The binder covers a surface where the exposed edge of a target strand runs beside a helix. The strand offers backbone for pairing and a mix of greasy and polar side chains; the helix adds methionines, a proline and an acidic residue. The target is a PaaI family thioesterase from Moraxellaceae. The structures and binding outcomes described here are plausible, but all are computed and none is measured.

Target sequence: MEENRPNNRAAHINQLILEGIPASNASGFRVDQVDLPTVTCILPFHAKQIRPGNTISGPTMMMLADAAMYALILALDDTQRMSVTQDLHIHFLARPAAAQDLQAIVTLVKQGRRSVVMRVDIYSVASESEKKLVAFATGTYALVI

Starting binder, the first parent sequence: QVSFEDAEVSFRVSKKNGIIEVRLTVKYKDDDGKYVTEPYVATRSSSGDDGRVAFAARALAQALLLLFFRAFV

Computed backbone of the complex, before any changes:
């Protein structure tokens, strides 16, 4: 009997994301834990991002929120690889620390027949016990029927 | 200059007749403390399956956002 461990489920979803969002591969984005109705994702800080002005930016957090929502869609139904973002609204609450990973926690709000509404909380992670909320988003995915 | 911490950004993606439209709306506080809302629109042709559409829409939204934040950094 195979245990349905979070790492095994997360690894499957990470493979699907690698295939469906090529840009996420370059970023190091990964699903860390699947515990429906919640998925936890990490965007690691990369030393290769040492460029003037290459701090963590609004586009980066928006991409993270979108990738996290896609991860939740696949965790709900892994046949939805072709689902698309319909809308996203993000509030930038604080500037993330330059040398910290970002954690996105995406939560299911409403699963409809044609669309799924989600919320995403984005944290800047100082340590395993210390994180700061830096952005909050809501969004909707349109499902393939 | 716009403070990152004062901004809200939304985008909405639509597809009609093989054209992906991304509408980006940015709300921020100007130097006088007044909220300003600015829309941006971009379009791109898509040859058509939903995965390619999703990828194209995400890339277009990111390009618009990078252009916007460069102007407001």
């Amino acid at each position: 009997m195979e245990e349905n461990r979070p790492n095994n489920r997360a690894a499957h979803i990470n493979q699907l994301i690698l295939e469906g969002i090529p840009a996420s591969n370059a970023s190091g984005f990964r699903v860390d834990q699947v515990d429906l109705p919640t998925v936890t994702c990490i965007l690691p800080f990369h030393a290769k991002q040492i460029r003037p002005g290459n701090t963590i930016s609004g586009p980066t957090m928006m991409m993270l929120a979108d990738a996290a929502m896609y991860a939740l869609i696949l965790a709900l139904d892994d046949t939805q690889r072709m689902s698309v973002t319909q809308d996203l609204h993000i509030h930038f609450l604080a500037r993330p620390a330059a040398a910290q990973d970002l954690q996105a926690i995406v939560t299911l709000v409403k699963q409809g027949r044609r669309s799924v509404v989600m919320r995403v909380d984005i944290y800047s992670v100082a340590s395993e016990s210390e994180k700061k909320l830096v952005a909050f988003a809501t969004g909707t995915y349109a499902l393939v029927i | 200059q716009v403070s990152f911490e004062d901004a809200e950004v939304s985008f909405r993606v639509s597809k009609k007749n093989g054209i992906i439209e991304v509408r980006l709306t940015v709300k921020y506080k100007d130097d006088d403390g007044k909220y300003v809302t600015e829309p941006y629109v971009a379009t791109r042709s898509s040859s058509g399956d939903d995965g390619r559409v999703a990828f194209a829409a995400r890339a277009l939204a990111q390009a618009l956002l990078l252009l916007f934040f460069r102007a407001f950094v």

The binder lays its first strand (residues 7 to 13) along the target's strand at residues 86 to 92, and rests its helix nearby.

If you make Arg12 to Ala and Phe69 to Arg in the binder, what outcome for binding do you anticipate? Arg12, on the first strand, lies against the target's Asp87. Phe69, late in the helix, covers the target's Gly58, Pro59 and Phe92.

Prediction: Essentially no change, so the parent sequence stays. Ala12 keeps only slight contact with the target's Gln86 and Asp87, and Arg69 sits near the target's Arg51, a like charge. Binder Phe72 now reaches the target's Phe92, which perhaps offsets some of the loss.

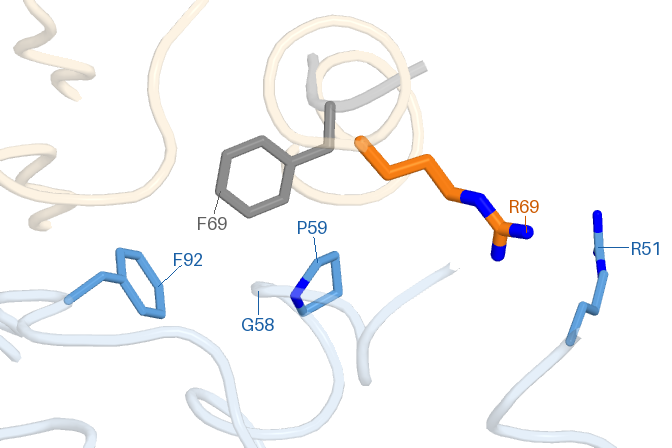
Phe69 to Arg, with the old side chain gray, the new one orange and the target's Arg51, Gly58, Pro59 and Phe92 blue. Only one of the repeated predictions is pictured each time, with dashes for its possible hydrogen bonds; a bond that most other predictions lack is treated as absent in the text.

Where does the variant with Leu24 to Phe and Arg58 to Glu land relative to the parent sequence? Leu24, on the second strand, has no lasting target contact. Arg58, mid-helix, touches the target's Ile21, forms a salt bridge with Asp66 and hydrogen-bonds to Tyr141.

Prediction: On par, and not carried forward. Neither new residue holds a lasting contact, and the binder shifts its position. Glu58 has the wrong charge for Asp66, so a loss seems natural; the contacts don't explain why none is predicted.

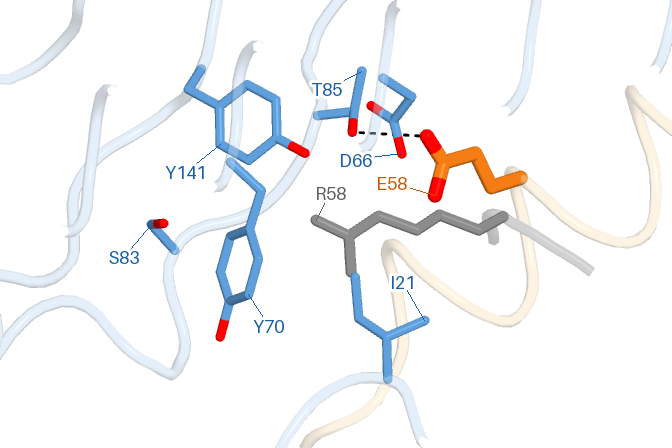
Arg58 to Glu, shown with the target's Ile21, Asp66, Tyr70, Ser83, Thr85 and Tyr141.

Should I prioritize Phe11 to Leu with Arg58 to Tyr when choosing which binders to make? Phe11, mid-strand, covers the target's Met62, Thr85 and Leu88 and pairs with Leu88 through its backbone. Arg58 has the contacts just described.

Prediction: No particular reason; predicted binding is unchanged, and the parent sequence stays. Leu11 keeps Met62, Leu88 and the backbone pairing. Tyr58 touches Ile21, Met63 and Asp66, and its side chain hydrogen-bonds to Met63's backbone. These contacts may stand in for the lost salt bridge.

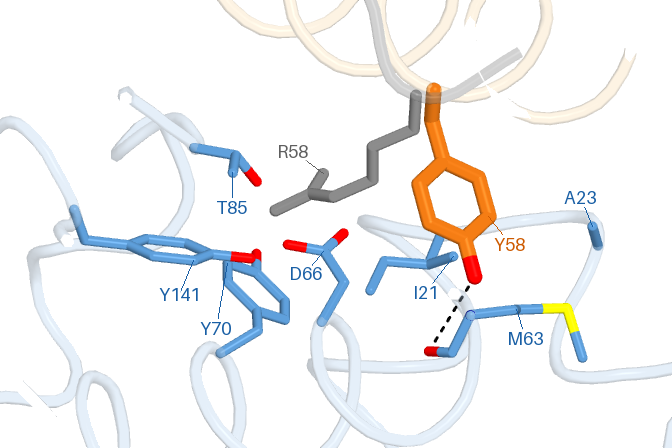
Arg58 to Tyr, shown with the target's Ile21, Ala23, Met63, Asp66, Tyr70, Thr85 and Tyr141.

If we swap in Leu24 to Lys and Asp50 to Leu, does the binder hold onto the target any differently? Leu24 has no lasting contact, and Asp50, near the start of the helix, only grazes the target's Met82.

Prediction: Yes, it loses hold by a large margin, and the parent sequence stays. The model finds no trustworthy placement on the target, so there are no new contacts to read. The old ones don't explain so steep a fall, nor can the two edits be separated.

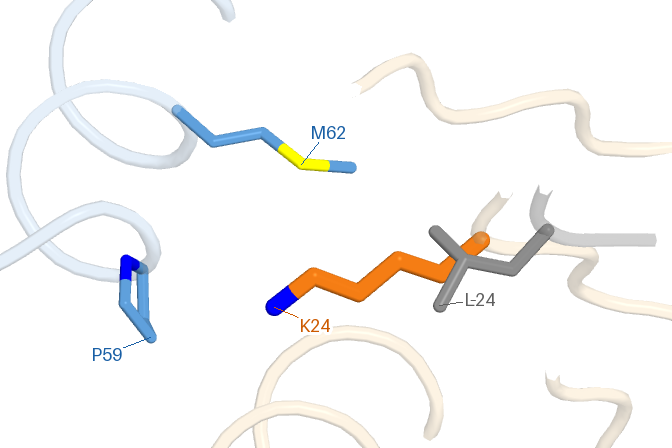
Leu24 to Lys, laid onto the earlier design's pose, with the target's Pro59 and Met62.

If you try Val9 to Arg and Phe11 to Tyr, what outcome do you anticipate? Val9, on the first strand, touches the target's Met62 and Phe92 and pairs with Ile90 through its backbone. Phe11 sits two residues along, over Met62, Thr85 and Leu88.

Prediction: A steep decline; neither edit is kept. The binding pose is no longer reliable. A likely reason is that a long, charged arginine suits the greasy Met62 and Phe92 poorly, though the tyrosine may share the blame.

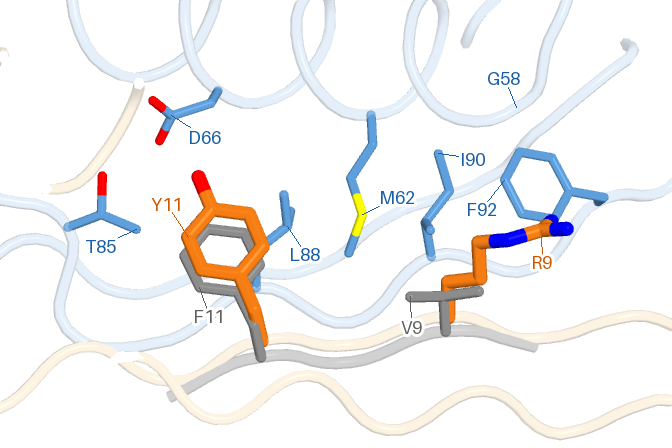
Val9 to Arg and Phe11 to Tyr, shown with the target's Gly58, Met62, Asp66, Thr85, Leu88, Ile90 and Phe92.

Where does the variant with Val13 to Ile and Phe55 to Val land? Val13, at the end of the first strand, pairs with the target's Gln86 through its backbone. Phe55, on the helix, has no lasting contact.

Prediction: On par with the parent sequence, which stays. Ile13 keeps the pairing and adds contact with Thr85, while Val55 still touches nothing steadily. The slightly larger side chain evidently fits, but its extra contact earns no predicted gain.

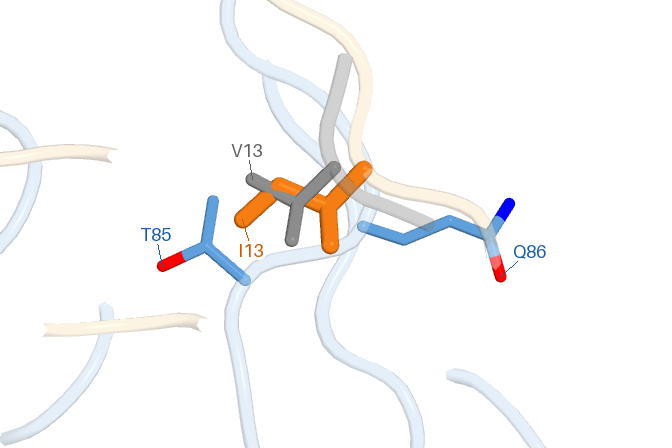
Val13 to Ile, shown with the target's Thr85 and Gln86.

Should I prioritize Phe4 to Leu with Leu24 to Glu? Phe4, in the loop before the first strand, spreads over the target's Ser57, Gly58, Met61, Phe92 and Arg95. Leu24 has no lasting contact.

Prediction: No particular reason; predicted binding stays level, and so does the parent sequence. Leu4 keeps only Phe92, and Glu24 gains nothing lasting. The smaller side chain plausibly accounts for the lost reach, but not for the unchanged outcome.

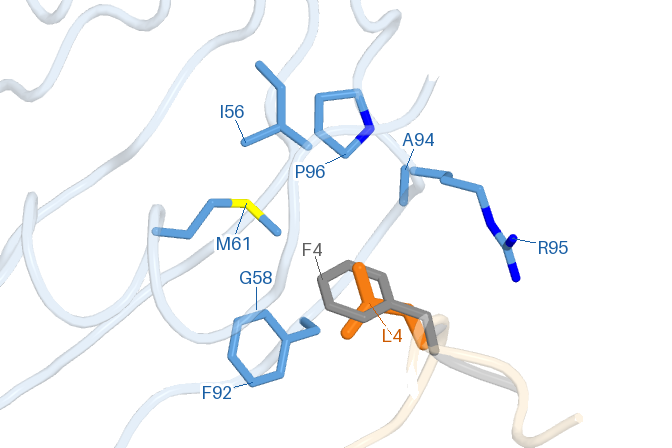
Phe4 to Leu, shown with the target's Ile56, Gly58, Met61, Phe92, Ala94, Arg95 and Pro96.

With Val9 to Gln and Ser10 to Tyr swapped in, does the binder hold on any differently? Val9 touches Met62 and Phe92; its neighbor Ser10 touches the target's His89.

Prediction: Yes, it loses hold, and the parent sequence stays. Again no dependable pose emerges. Polar glutamine may sit badly against Met62 and Phe92, but the much bulkier Tyr10 could matter equally.

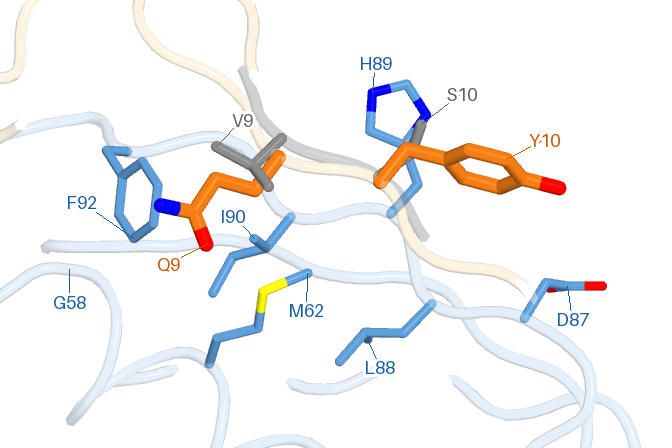
Val9 to Gln and Ser10 to Tyr, shown with the target's Gly58, Met62, Asp87, Leu88, His89, Ile90 and Phe92.

If you try Val9 to Ala and Phe11 to Leu, what outcome do you anticipate? Both residues pair with the target's strand through their backbones, Val9 also touching Met62 and Phe92, and Phe11 covering Met62, Thr85 and Leu88.

Prediction: An improvement, and both edits join the parent sequence. Ala9 keeps every contact of Val9, while Leu11 keeps only its backbone pairing. Nearby, binder Val13 reaches Thr85, Leu24 reaches Met62 and Arg58 reaches Tyr70. Smaller side chains may let these neighbors settle closer.

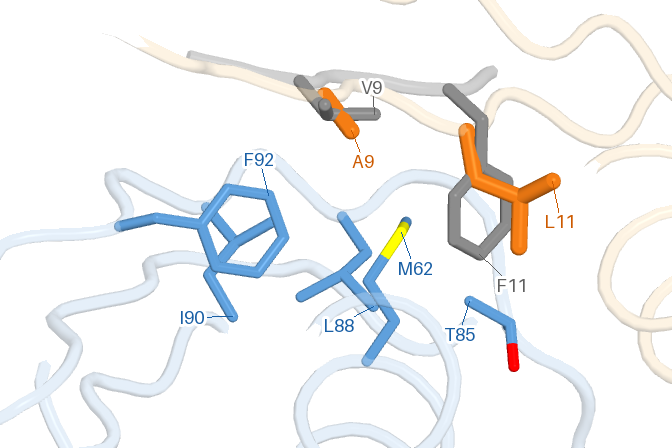
Val9 to Ala and Phe11 to Leu, shown with the target's Met62, Thr85, Leu88, Ile90 and Phe92.

Where does the variant with Phe4 to Trp and Ala61 to Lys land? Phe4 now covers the target's Ser57, Gly58, Met61, Phe92, Arg95 and Pro96. Ala61, on the helix, has no lasting contact.

Prediction: Far above the parent sequence, which now takes in both edits. Trp4 rests on Gly58, Pro59 and Phe92. Lys61 forms a salt bridge with Asp66 and hydrogen-bonds to Thr85. The new pairing of opposite charges likely helps, though the tryptophan's share is unknown.

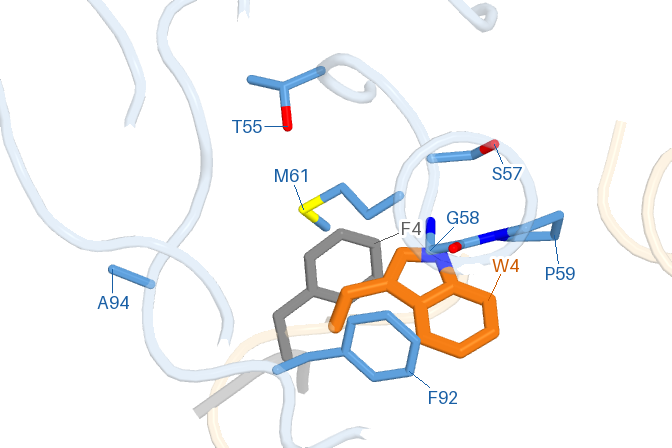
Phe4 to Trp, shown with the target's Thr55, Ser57, Gly58, Pro59, Met61, Phe92 and Ala94.

Should I prioritize Glu8 to Ser with Ala57 to Gly? Glu8, on the first strand, hydrogen-bonds to the target's His89 and touches His91. Ala57, on the helix, touches Val84.

Prediction: No, deprioritize it; predicted binding falls, and the parent sequence stays. Ser8 keeps only His91, and Gly57, with no side chain, loses Val84. Trp4 also lets go of Pro59. These losses fit the decline without showing which edit drives it.

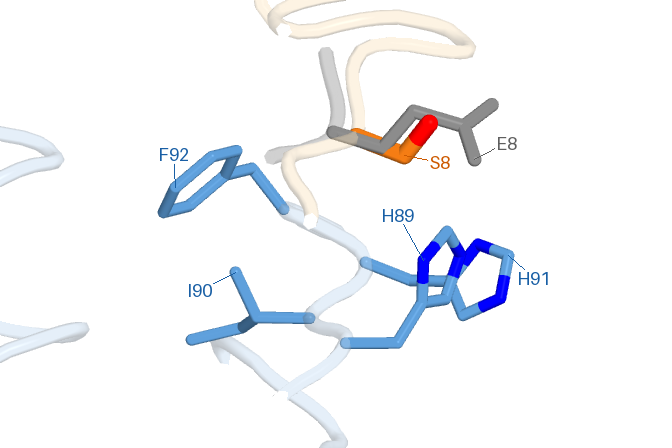
Glu8 to Ser, shown with the target's His89, Ile90, His91 and Phe92.

If we swap in Trp4 to Asn and Phe69 to Trp, does the binder hold on any differently? Trp4 covers Gly58, Pro59 and Phe92; Phe69 touches Pro59 and Met63.

Prediction: Yes, it loses hold, and neither edit is kept. Asn4 touches only the target's Ala94, and Trp69 turns to Arg51. Small, polar asparagine probably cannot replace the broad aromatic contact, but the edit at 69 clouds the verdict.

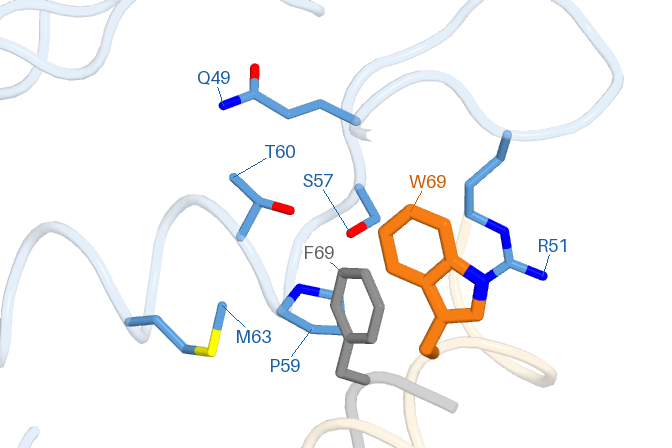
Phe69 to Trp, shown with the target's Gln49, Arg51, Ser57, Pro59, Thr60 and Met63.

If you try Glu8 to Thr and Gly51 to Ala, what outcome do you anticipate? Glu8 hydrogen-bonds to His89 and touches His91. Gly51, early in the helix, has no lasting contact.

Prediction: An improvement, and both edits enter the parent sequence. Thr8 keeps His91 but gives up the hydrogen bond, and Ala51 still touches nothing steadily. The contacts don't explain the gain; they suggest only that the bond to His89 is dispensable.

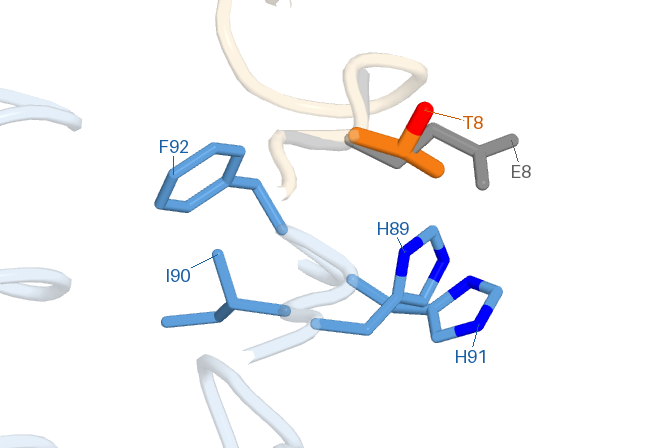
Glu8 to Thr, shown with the target's His89, Ile90, His91 and Phe92.

Where does the variant with Leu65 to Ile and Leu66 to His land? Leu65, on the helix, touches the target's Met62 and Met63; Leu66 has no lasting contact.

Prediction: Far below the parent sequence, which stays. Ile65 swaps Met62 for Pro59, and His66 only brushes Met63. Binder Phe68 also loses Met62. Reduced greasy contact around Met62 may contribute, but the edits arrive together.

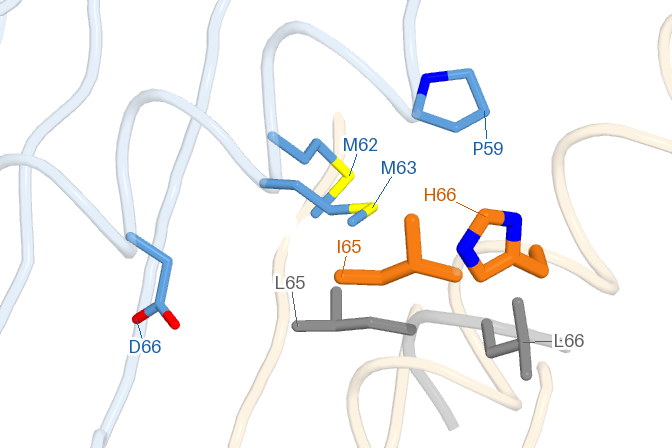
Leu65 to Ile and Leu66 to His, shown with the target's Pro59, Met62, Met63 and Asp66.

Should I prioritize Asp31 to Glu with Leu65 to Ile? Asp31, in a loop, has no lasting contact, and Leu65 again starts on Met62 and Met63.

Prediction: No, deprioritize it; predicted binding falls, and the parent sequence stays. Ile65 keeps both methionines and adds Pro59, yet Trp4 leaves Gly58 and Pro59 for Ala94, Arg95 and Pro96. That displacement may outweigh the local gain.

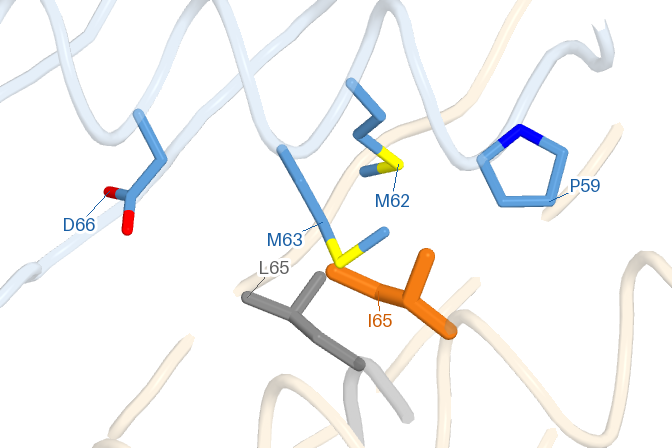
Leu65 to Ile, shown with the target's Pro59, Met62, Met63 and Asp66.

With Asp6 to Gly and Ser46 to Thr swapped in, does the binder hold on any differently? Asp6, just before the first strand, grazes the target's Phe92, and Ser46, in a loop, has no lasting contact.

Prediction: Not really; it is much the same, and the parent sequence stays. Gly6 gains a backbone hydrogen bond with Phe92, while Thr46 adds nothing. Why the extra bond brings no benefit is not clear from the contacts.

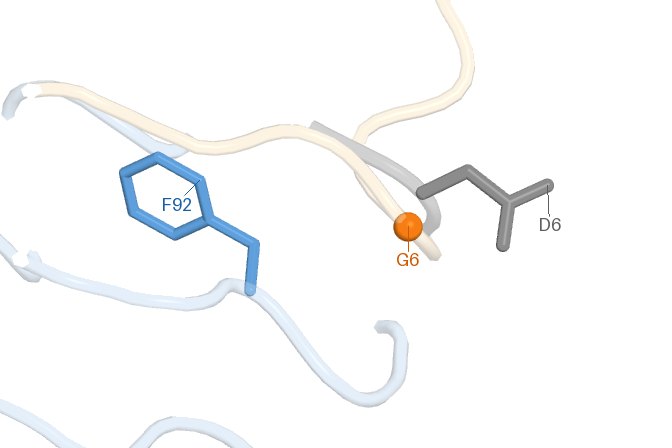
Asp6 to Gly, shown with the target's Phe92.

If you try Phe69 to Leu and Val73 to Phe, what outcome do you anticipate? Phe69 touches Pro59, and Val73, the last residue, has no lasting contact.

Prediction: Essentially no change, so neither edit is adopted. Leu69 touches Pro59 and Met63, and residue 73 hydrogen-bonds to Arg51 through its own backbone. Leucine is greasy too, which may be why it serves about as well here.

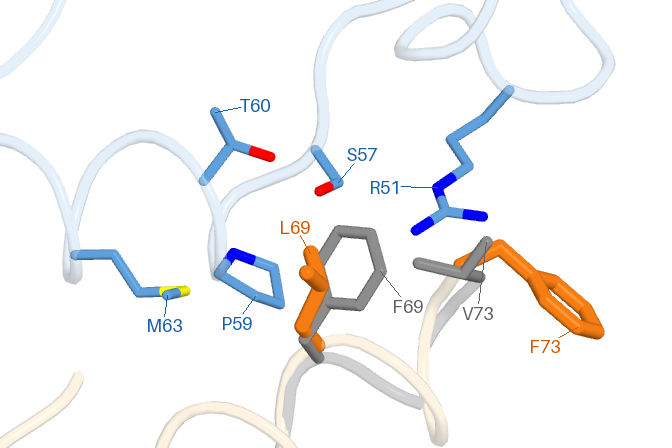
Phe69 to Leu and Val73 to Phe, shown with the target's Arg51, Ser57, Pro59, Thr60 and Met63.

Which design comes out best overall? It is the parent sequence after the step that brings in Thr8 and Ala51, alongside Trp4, Ala9, Leu11 and Lys61. It is predicted to bind far better than the starting design.

Best design: QVSWEDATASLRVSKKNGIIEVRLTVKYKDDDGKYVTEPYVATRSSSGDDARVAFAARALKQALLLLFFRAFV

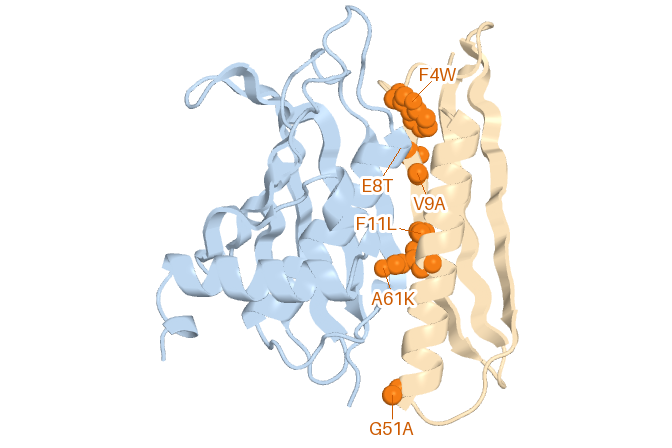
The whole final complex, with the target pale blue, the binder pale orange and the side chains that differ from the start as orange spheres.

What does this target want from a binder? The predictions favor a first strand that pairs with the target's Gln86, Leu88, Ile90 and Phe92, with a small greasy residue at 9. Alanine serves there, while arginine and glutamine appear only in losing pairs. Leucine suffices at 11. At 4, a broad aromatic such as tryptophan looks best, over Gly58, Pro59 and Phe92; leucine is tolerated in the starting design, and asparagine appears in a losing pair. On the helix, a positive charge at 61 suits Asp66, and leucine at 65 looks safer than isoleucine, which falls short in both its pairings. Position 58 is more forgiving: arginine makes many contacts in the best design, yet glutamate and tyrosine hold level in the starting one. Position 69 also tolerates change, and 8 does well with threonine. Above all, avoid putting charged or polar side chains against Met62 and Phe92. Most edits come in pairs, so these remain leanings, and whether any of the designs truly binds is unknown.